The target is the UPF0102 protein FJ311_13250 from Rhodospirillales: MSGRAAELVALLLLTLKGYRVLARRFSIGAGTGAGEVDVIARRGHTLAFVEVKSRPDLNTAAESIRPDQRRRIARAADAFVAKRPGLRDCQVRFDAILVAPGRWPRHVPNAWRADE

The starting design is an 84-residue minibinder: EDAREELQEALVSFAVDFLANNDDDDDDDDDDEEFILLMIRAVREFQRGGPRALRRLRFPPKFRSPMYKFRRLLERQGREFFAQ

Folding the sequences together gives this model.
């Protein structure tokens, strides 16, 4: 399963859970890699910044998403909210969705905190 | 709760099976994306306006059979959620 296919499966899963997808492949810094996130989705007062991992070799999402990637996602989250005042009252959450061949997609809410 | 999770698993498994089976016939990722986006649209229409809204959706001929199966699954299981 390609990374594109894994992301599409993640979008379906989030939709089924009642999330509304606000953005896909959001990035900042004009191609500098300063901040990026695979999926941004909202359900009620929860604003989830979701990273999709294809072929993880670990037991938890925290182990599959390295600190430098977490920092890039956090920067993307700050930028996304900064320009959208309607989201300032949402609780920001960082999630992972794990997709592997022959395994169920797994959504891990609160996979890490912004200060990690 | 558990019934909702089982529906989610069934619908996601349906999508994964479709993606896995189409590699031989068509190696164009656009067809895979189009199919999943149709499934997402169907789920959103059902959440918005129930079975009536879902029945208004039209499907390209190449996805007709799998989308009818998906729609029937969604209508059978999703009715329980709206009956509450």
């Amino acid at each position: 399963m390609s990374g594109r296919a894994a992301e599409l499966v993640a979008l379906l899963l989030l939709t089924l859970k009642g999330y509304r997808v606000l953005a896909r492949r959001f990035s900042i810094g004009a191609g500098t890699g300063a901040g990026e996130v695979d999926v941004i989705a909202r359900r009620g007062h929860t604003l989830a910044f979701v990273e999709v991992k294809s072929r993880p070799d670990l037991n938890t999402a925290a182990e599959s998403i390295r600190p430098d990637q977490r920092r890039r996602i956090a920067r993307a989250a700050d930028a996304f909210v900064a320009k959208r005042p309607g989201l300032r009252d949402c609780q920001v959450r960082f999630d992972a969705i794990l997709v592997a061949p022959g395994r169920w997609p797994r959504h891990v809410p609160n996979a890490w905190r912004a200060d990690e | 709760e558990d019934a909702r999770e089982e529906l989610q698993e069934a619908l996601v498994s349906f999508a994964v099976d479709f993606l896995a089976n189409n590699d031989d016939d068509d190696d164009d990722d656009d067809d895979d994306e189009e199919f999943i986006l149709l499934m997402i649209r169907a789920v959103r229409e059902f959440q918005r306006g129930g079975p009536r809204a879902l029945r208004r959706l039209r499907f390209p001929p190449k996805f007709r059979s799998p989308m009818y199966k998906f729609r029937r699954l969604l209508e059978r299981q999703g009715r329980e959620f709206f009956a509450q």

The site centers on a target helix that displays Leu8, Val9, Leu11, Leu12, Leu13, Thr15 and Leu16. Target Trp104 and Pro105 lie in a neighboring loop, and Arg4, Arg20 and Arg24 add positive charge. Binder helices 1 and 2 share the hydrophobic surface, the first reaching the loop and the second the arginines.

All structures and outcomes here are model predictions rather than experimental findings. Each mutant is made from, and compared with, the best design so far, called the template.

## Mutant 1

Ala15→Leu + Val16→Ile is predicted to bind far worse. In the template's helix 1, Ala15 grazes target Leu12, and Val16 rests against target Met1 and Val9. Both changes add bulk, so crowding is plausible, but the mutant cannot be placed reliably enough to tell.

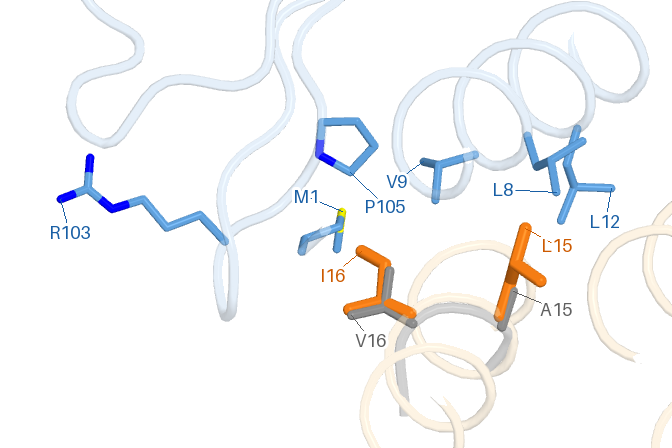
Ala15→Leu + Val16→Ile near target Met1, Val9 and Leu12, with old side chains gray, new ones orange and target residues blue. Only one of the repeated predictions is pictured each time, with dashes for its possible hydrogen bonds; a bond that most other predictions lack is treated as absent in the text.

## Mutant 2

With Glu9→Leu + Met39→Tyr, predicted affinity falls sharply. Binder Glu9 originally lies against target Trp104, and binder Met39 against target Leu12. A rigid tyrosine may fit where flexible methionine does only with strain, but no dependable complex emerges, and either change could be responsible.

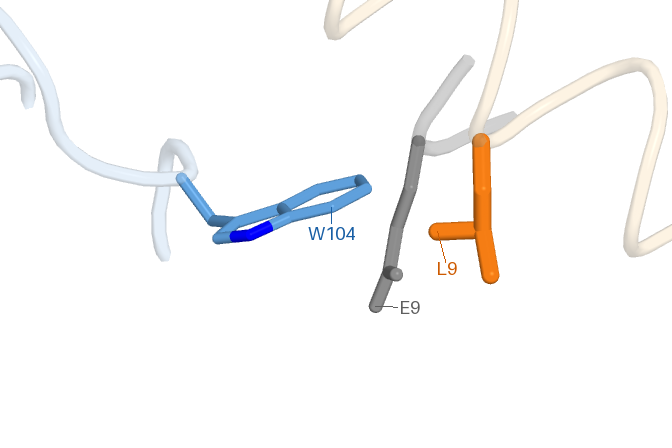
Glu9→Leu beside target Trp104.

## Mutant 3

Glu33→Val makes the modelled interaction much weaker. This helix 2 glutamate forms salt bridges with target Arg4 and Arg24. Valine preserves its contact with target Leu8 but cannot pair with either arginine, which probably explains the loss.

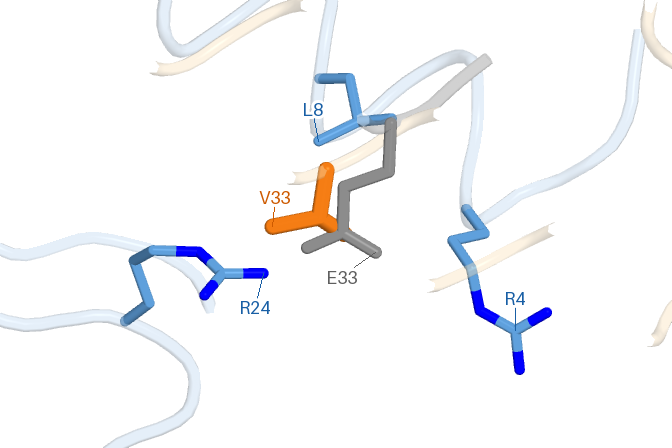
Glu33→Val with target Arg4, Leu8 and Arg24.

## Mutant 4

Glu9→Arg + Val12→Ile is predicted to strengthen binding. Binder Arg9 lies against target Trp104, as the glutamate did. Isoleucine, one carbon larger than valine, keeps target Leu13 and Pro105 and adds Leu12, Leu16 and Trp104, while binder Leu19 gains target Ala5. Fuller hydrophobic packing is a likely cause, although neither change is tested alone. This mutant becomes the template.

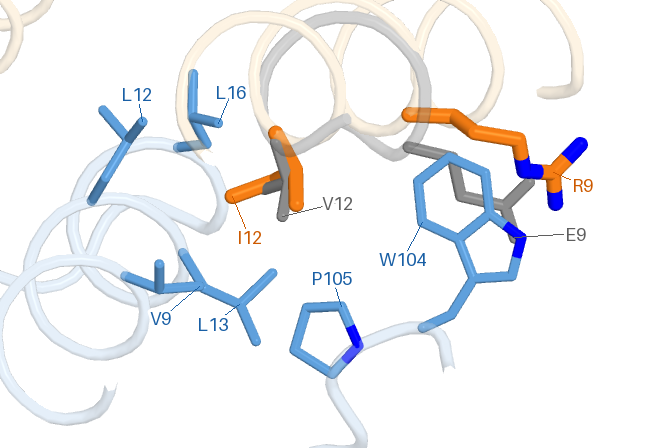
Glu9→Arg + Val12→Ile with target Leu12, Leu13, Leu16, Trp104 and Pro105.

## Mutant 5

Leu19→Ala is far less likely to bind, by the model. Leucine reaches from helix 1 to target Ala5, whereas alanine makes no lasting contact. The position appears to need more reach than a methyl group offers.

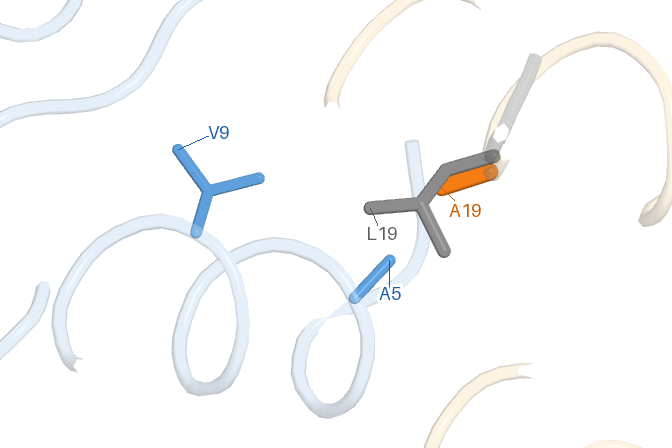
Leu19→Ala near target Ala5 and Val9.

## Mutant 6

Predicted affinity falls steeply with Ala15→Val + Gln47→Phe. Valine sits more firmly on target Leu12, but binder Met39 loses its hold on that residue. Phenylalanine cannot replace the hydrogen bond from binder Gln47 to the backbone of target Thr15, and finds no stable partner. Either loss could matter.

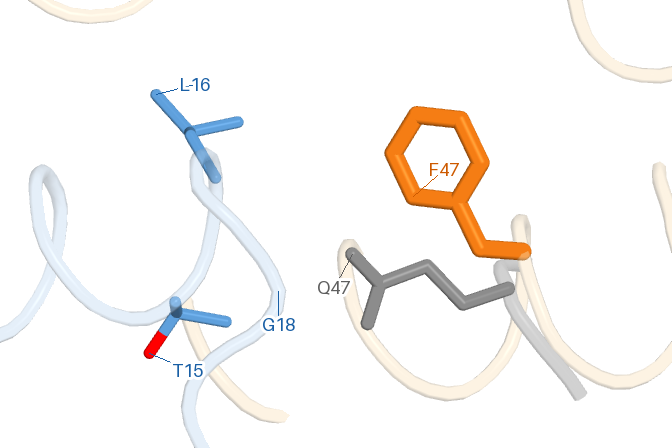
Gln47→Phe near target Thr15, Leu16 and Gly18.

## Mutant 7

Leu11→Phe + Val43→Ile leaves predicted binding about the same, and the template stands. Both larger side chains keep the old target partners: Leu16 for position 11, Thr15 and Leu16 for position 43. Binder Leu19 loses target Ala5, and the Gln47 hydrogen bond disappears, suggesting that neither contact is indispensable.

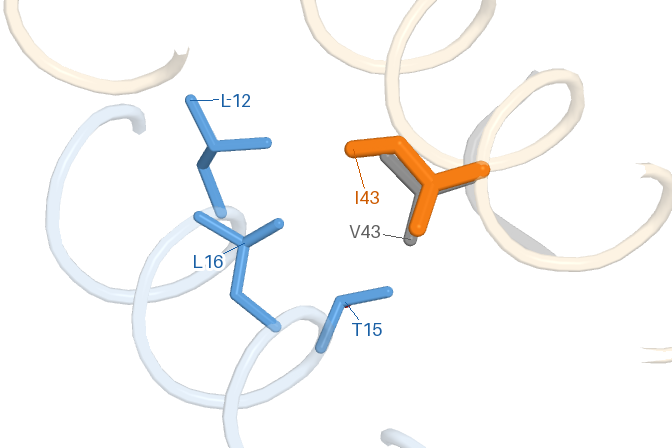
Val43→Ile with target Leu12, Thr15 and Leu16.

## Mutant 8

With Leu11→Gly, the modelled interaction gets stronger. The binder's leucine rests on target Leu16, while glycine only brushes target Leu12 and Leu16, and binder Leu19 loosens from target Ala5. These contacts do not explain the gain, especially as glycine usually destabilizes helices. Gly11 is carried forward.

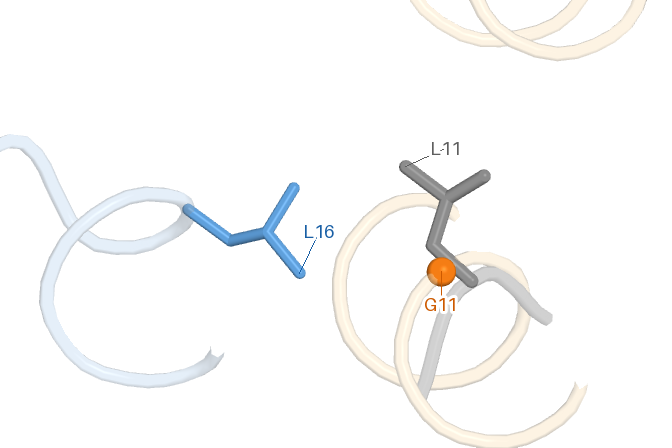
Leu11→Gly beside target Leu16.

## Mutant 9

Asp27→Leu + Ile36→Val is predicted to weaken binding greatly. In helix 2, position 27 has no persistent target contact in either form, and position 36 meets target Leu8 in both. The contacts leave this result unexplained.

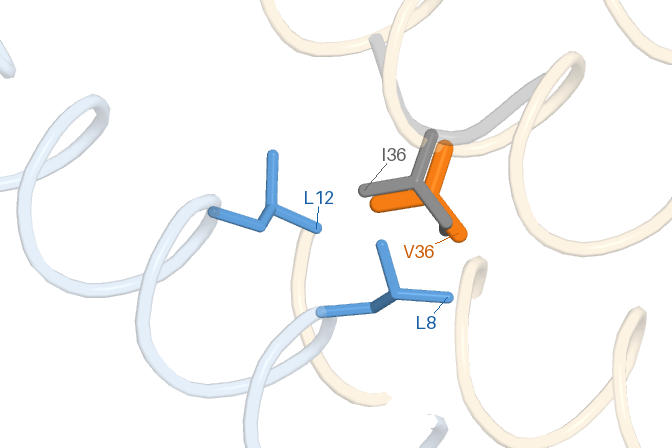
Ile36→Val near target Leu8 and Leu12.

## Mutant 10

Val16→Tyr + Glu33→Ala is predicted to bind worse. Where valine only skims target Val9, tyrosine engages target Met1, Val9 and Pro105 and hydrogen-bonds to the backbone of Arg103. Alanine, however, gives up the salt bridges to target Arg4 and Arg24. Given mutant 3, their loss probably outweighs whatever the tyrosine adds.

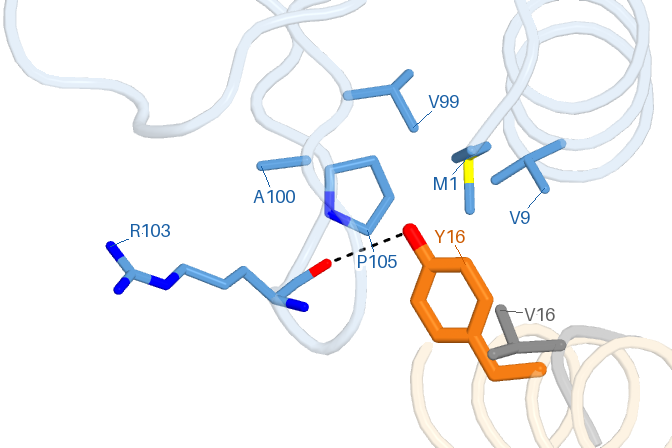
Val16→Tyr with target Met1, Val9, Arg103 and Pro105.

## Mutant 11

The modelled interaction gets much weaker with Leu19→Trp. In this template, leucine lightly touches target Ala5 and Val9. Tryptophan settles on Val9, and binder Ile12 loses contact with that residue, so the large ring may disturb neighboring packing.

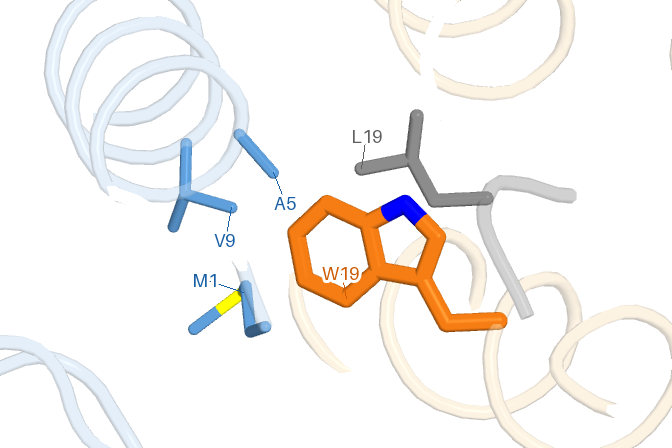
Leu19→Trp near target Met1, Ala5 and Val9.

## Mutant 12

With Leu19→Met + Ile36→Val, predicted affinity rises. Methionine turns a glancing contact with target Ala5 into close packing, and valine stays on target Leu8, although binder Ile12 loses target Leu16. A slender, flexible chain may suit position 19, but the credit cannot be divided. Both changes enter the template, so Val36 is acceptable here despite mutant 9.

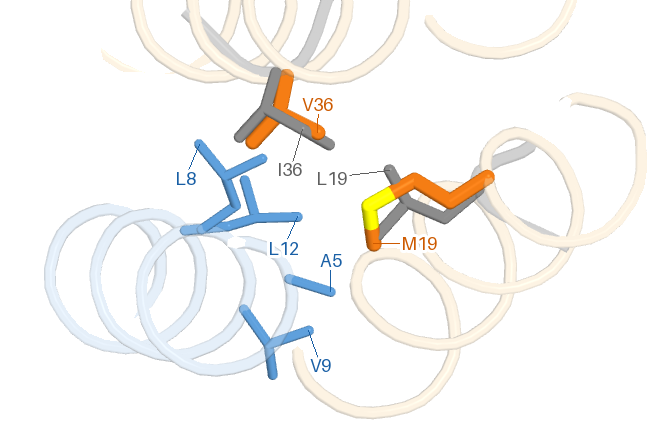
Leu19→Met + Ile36→Val with target Ala5, Leu8, Val9 and Leu12.

## Mutant 13

By the model, Met19→Phe + Val43→Phe is much less likely to bind. Binder position 19 trades target Ala5 for Leu8. Binder Phe43 keeps target Thr15 and Leu16, but the nearby Gln47 hydrogen bond is lost. One or both rings may be too bulky, consistent with tryptophan at position 19.

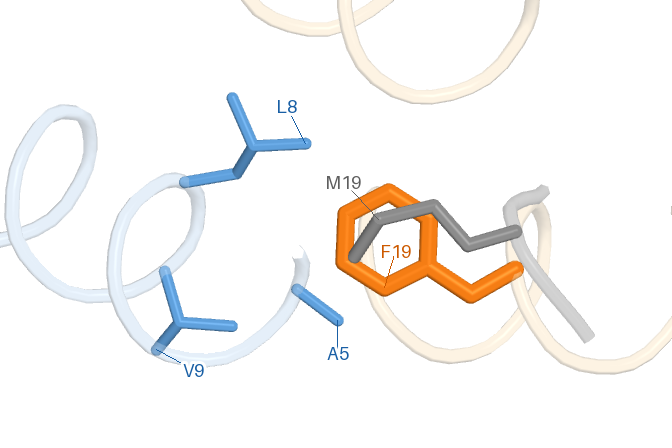
Met19→Phe near target Ala5, Leu8 and Val9.

## Mutant 14

Asp32→Leu is predicted to weaken binding. Aspartate hardly reaches target Leu8, whereas leucine covers both Ala5 and Leu8, and binder Asp29 gains a hydrogen bond to target Ser2. However, binder Ile12, Met19 and Val43 lose target Val9, Ala5 and Leu16, respectively. The local gain seems to cost packing across the interface.

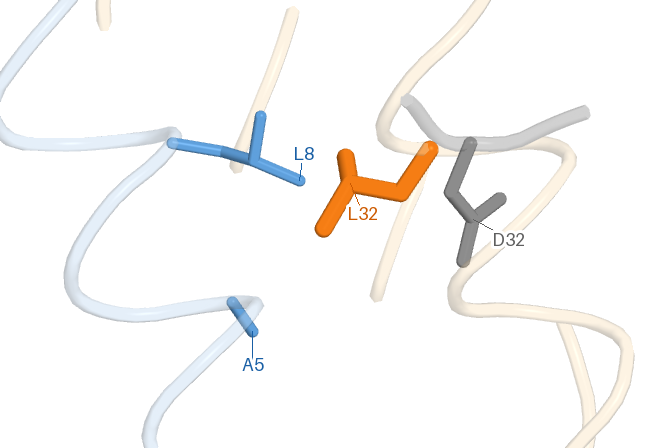
Asp32→Leu with target Ala5 and Leu8.

## Mutant 15

Glu45→Ala leaves predicted affinity essentially unchanged. Neither side chain at this helix 2 position holds a target contact, which fits the neutral result. The template keeps Glu45.

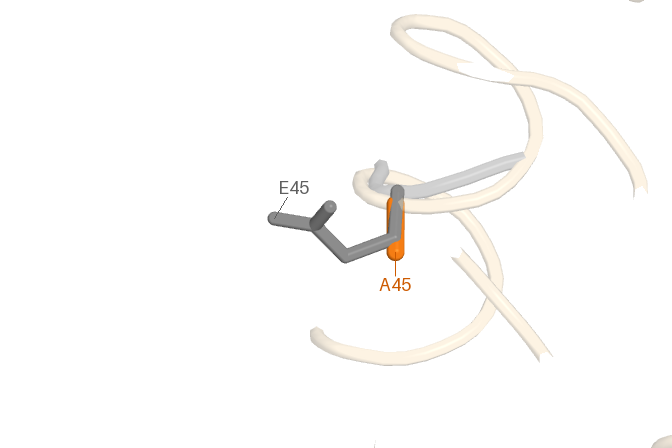
Glu45→Ala, with no target residue close enough to draw.

## Mutant 16

Ile40→Ala + Phe46→Leu is predicted to bind much worse. Binder Ile40 spans target Leu11, Leu12 and Thr15, and alanine retains only Thr15. Position 46 has no regular target partner before or after. Lost packing at position 40 is the apparent cause, though the other change could affect the binder's fold.

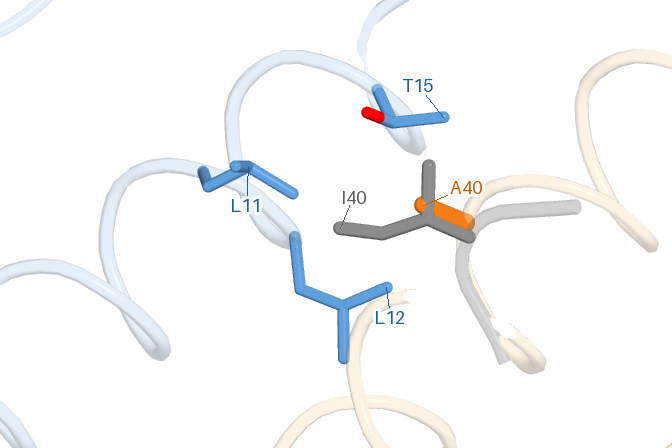
Ile40→Ala with target Leu11, Leu12 and Thr15.

## Mutant 17

The modelled interaction holds about steady with Phe81→Ile. Phenylalanine reaches from binder helix 4 to target Leu16 and isoleucine does not, so this contact seems to contribute little. The template is unchanged.

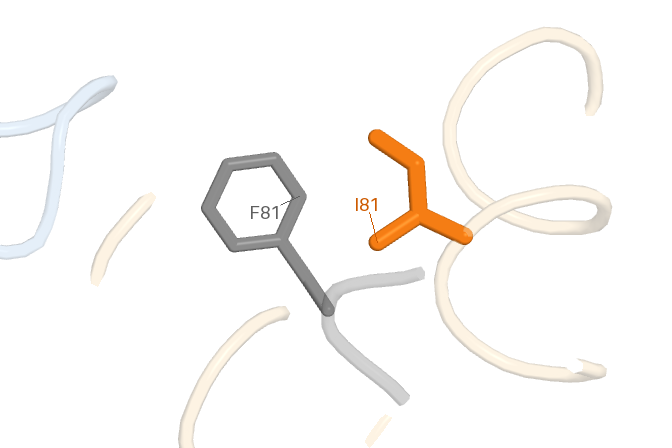
Phe81→Ile, with the old binder overlaid on the new pose and no target residue near enough to draw.

## Mutant 18

Predicted affinity falls with Met19→Leu + Asp32→Leu. Binder Leu32 again covers target Ala5 and Leu8, while binder Leu19 only grazes Ala5. The hydrogen bond to target Ser2 reappears, but binder Glu33, Ile40 and Val43 lose packing against target Arg4, Leu12 and Leu16, respectively. Restoring leucine at position 19 does not rescue Asp32→Leu.

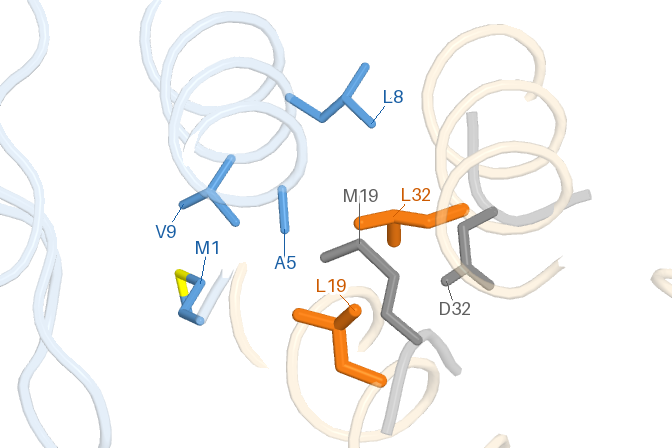
Met19→Leu + Asp32→Leu near target Met1, Ala5, Leu8 and Val9.

## Mutant 19

Ile40→Ala alone is predicted to weaken binding severely. Contact with target Leu11, Leu12 and Thr15 dwindles to a light touch on Leu12. The binder shifts, and its Met19 leaves target Ala5. This change thus suffices for a loss like that in mutant 16, probably because isoleucine anchors helix 2.

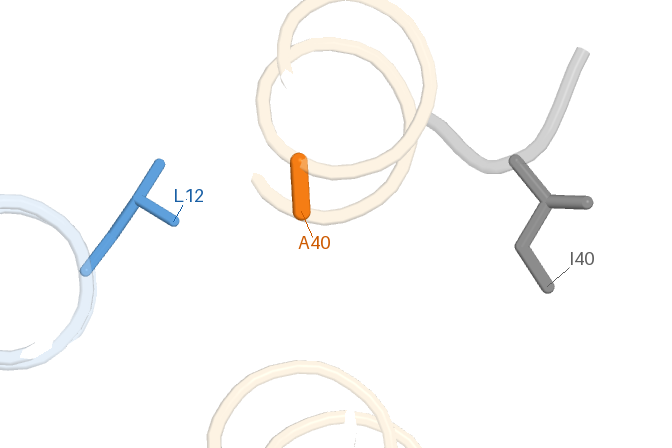
Ile40→Ala near target Leu12, with the old binder overlaid on the new pose.

## The final design

The best design is mutant 12: EDAREELQRAGISFAVDFMANNDDDDDDDDDDEEFVLLMIRAVREFQRGGPRALRRLRFPPKFRSPMYKFRRLLERQGREFFAQ

It carries Glu9→Arg + Leu11→Gly + Val12→Ile + Leu19→Met + Ile36→Val. It is predicted to bind far better than the starting design, and its interface is modelled with confidence.

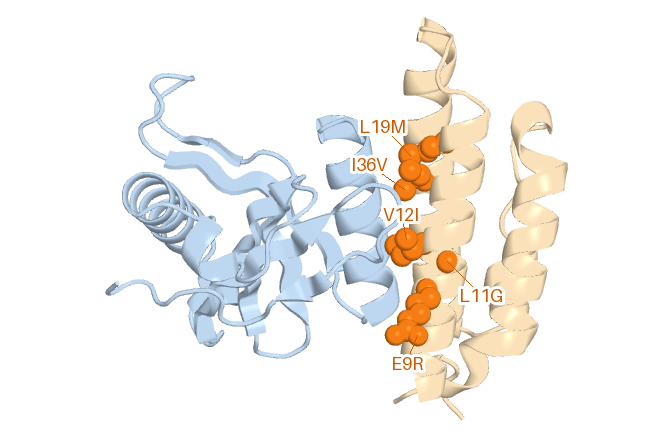
The final complex, with the target pale blue, the binder pale orange and side chains that differ from the start as orange spheres.

## What the target wants

The predictions favor closely fitted, nonaromatic hydrophobic side chains along the target helix. On binder helix 1, Ile12 bridges target Val9, Leu12, Leu13 and Pro105. Binder Met19 reaches target Ala5, binder Arg9 and Ser13 lie against target Trp104, and glycine is preferred to leucine at binder position 11.

On helix 2, the clearest needs are a side chain like isoleucine at position 40, covering target Leu11, Leu12 and Thr15, and glutamate at position 33, pairing with target Arg4 and Arg24. Binder Val36, Met39 and Val43 complete the hydrophobic strip, and Gln47 bonds to the target backbone.

The predictions argue against shrinking binder position 19 or 40 to alanine, removing the charge at 33, or placing an aromatic ring at 19 or leucine at 32. Enlarging Ala15 is also suspect, though it is tested only alongside other changes.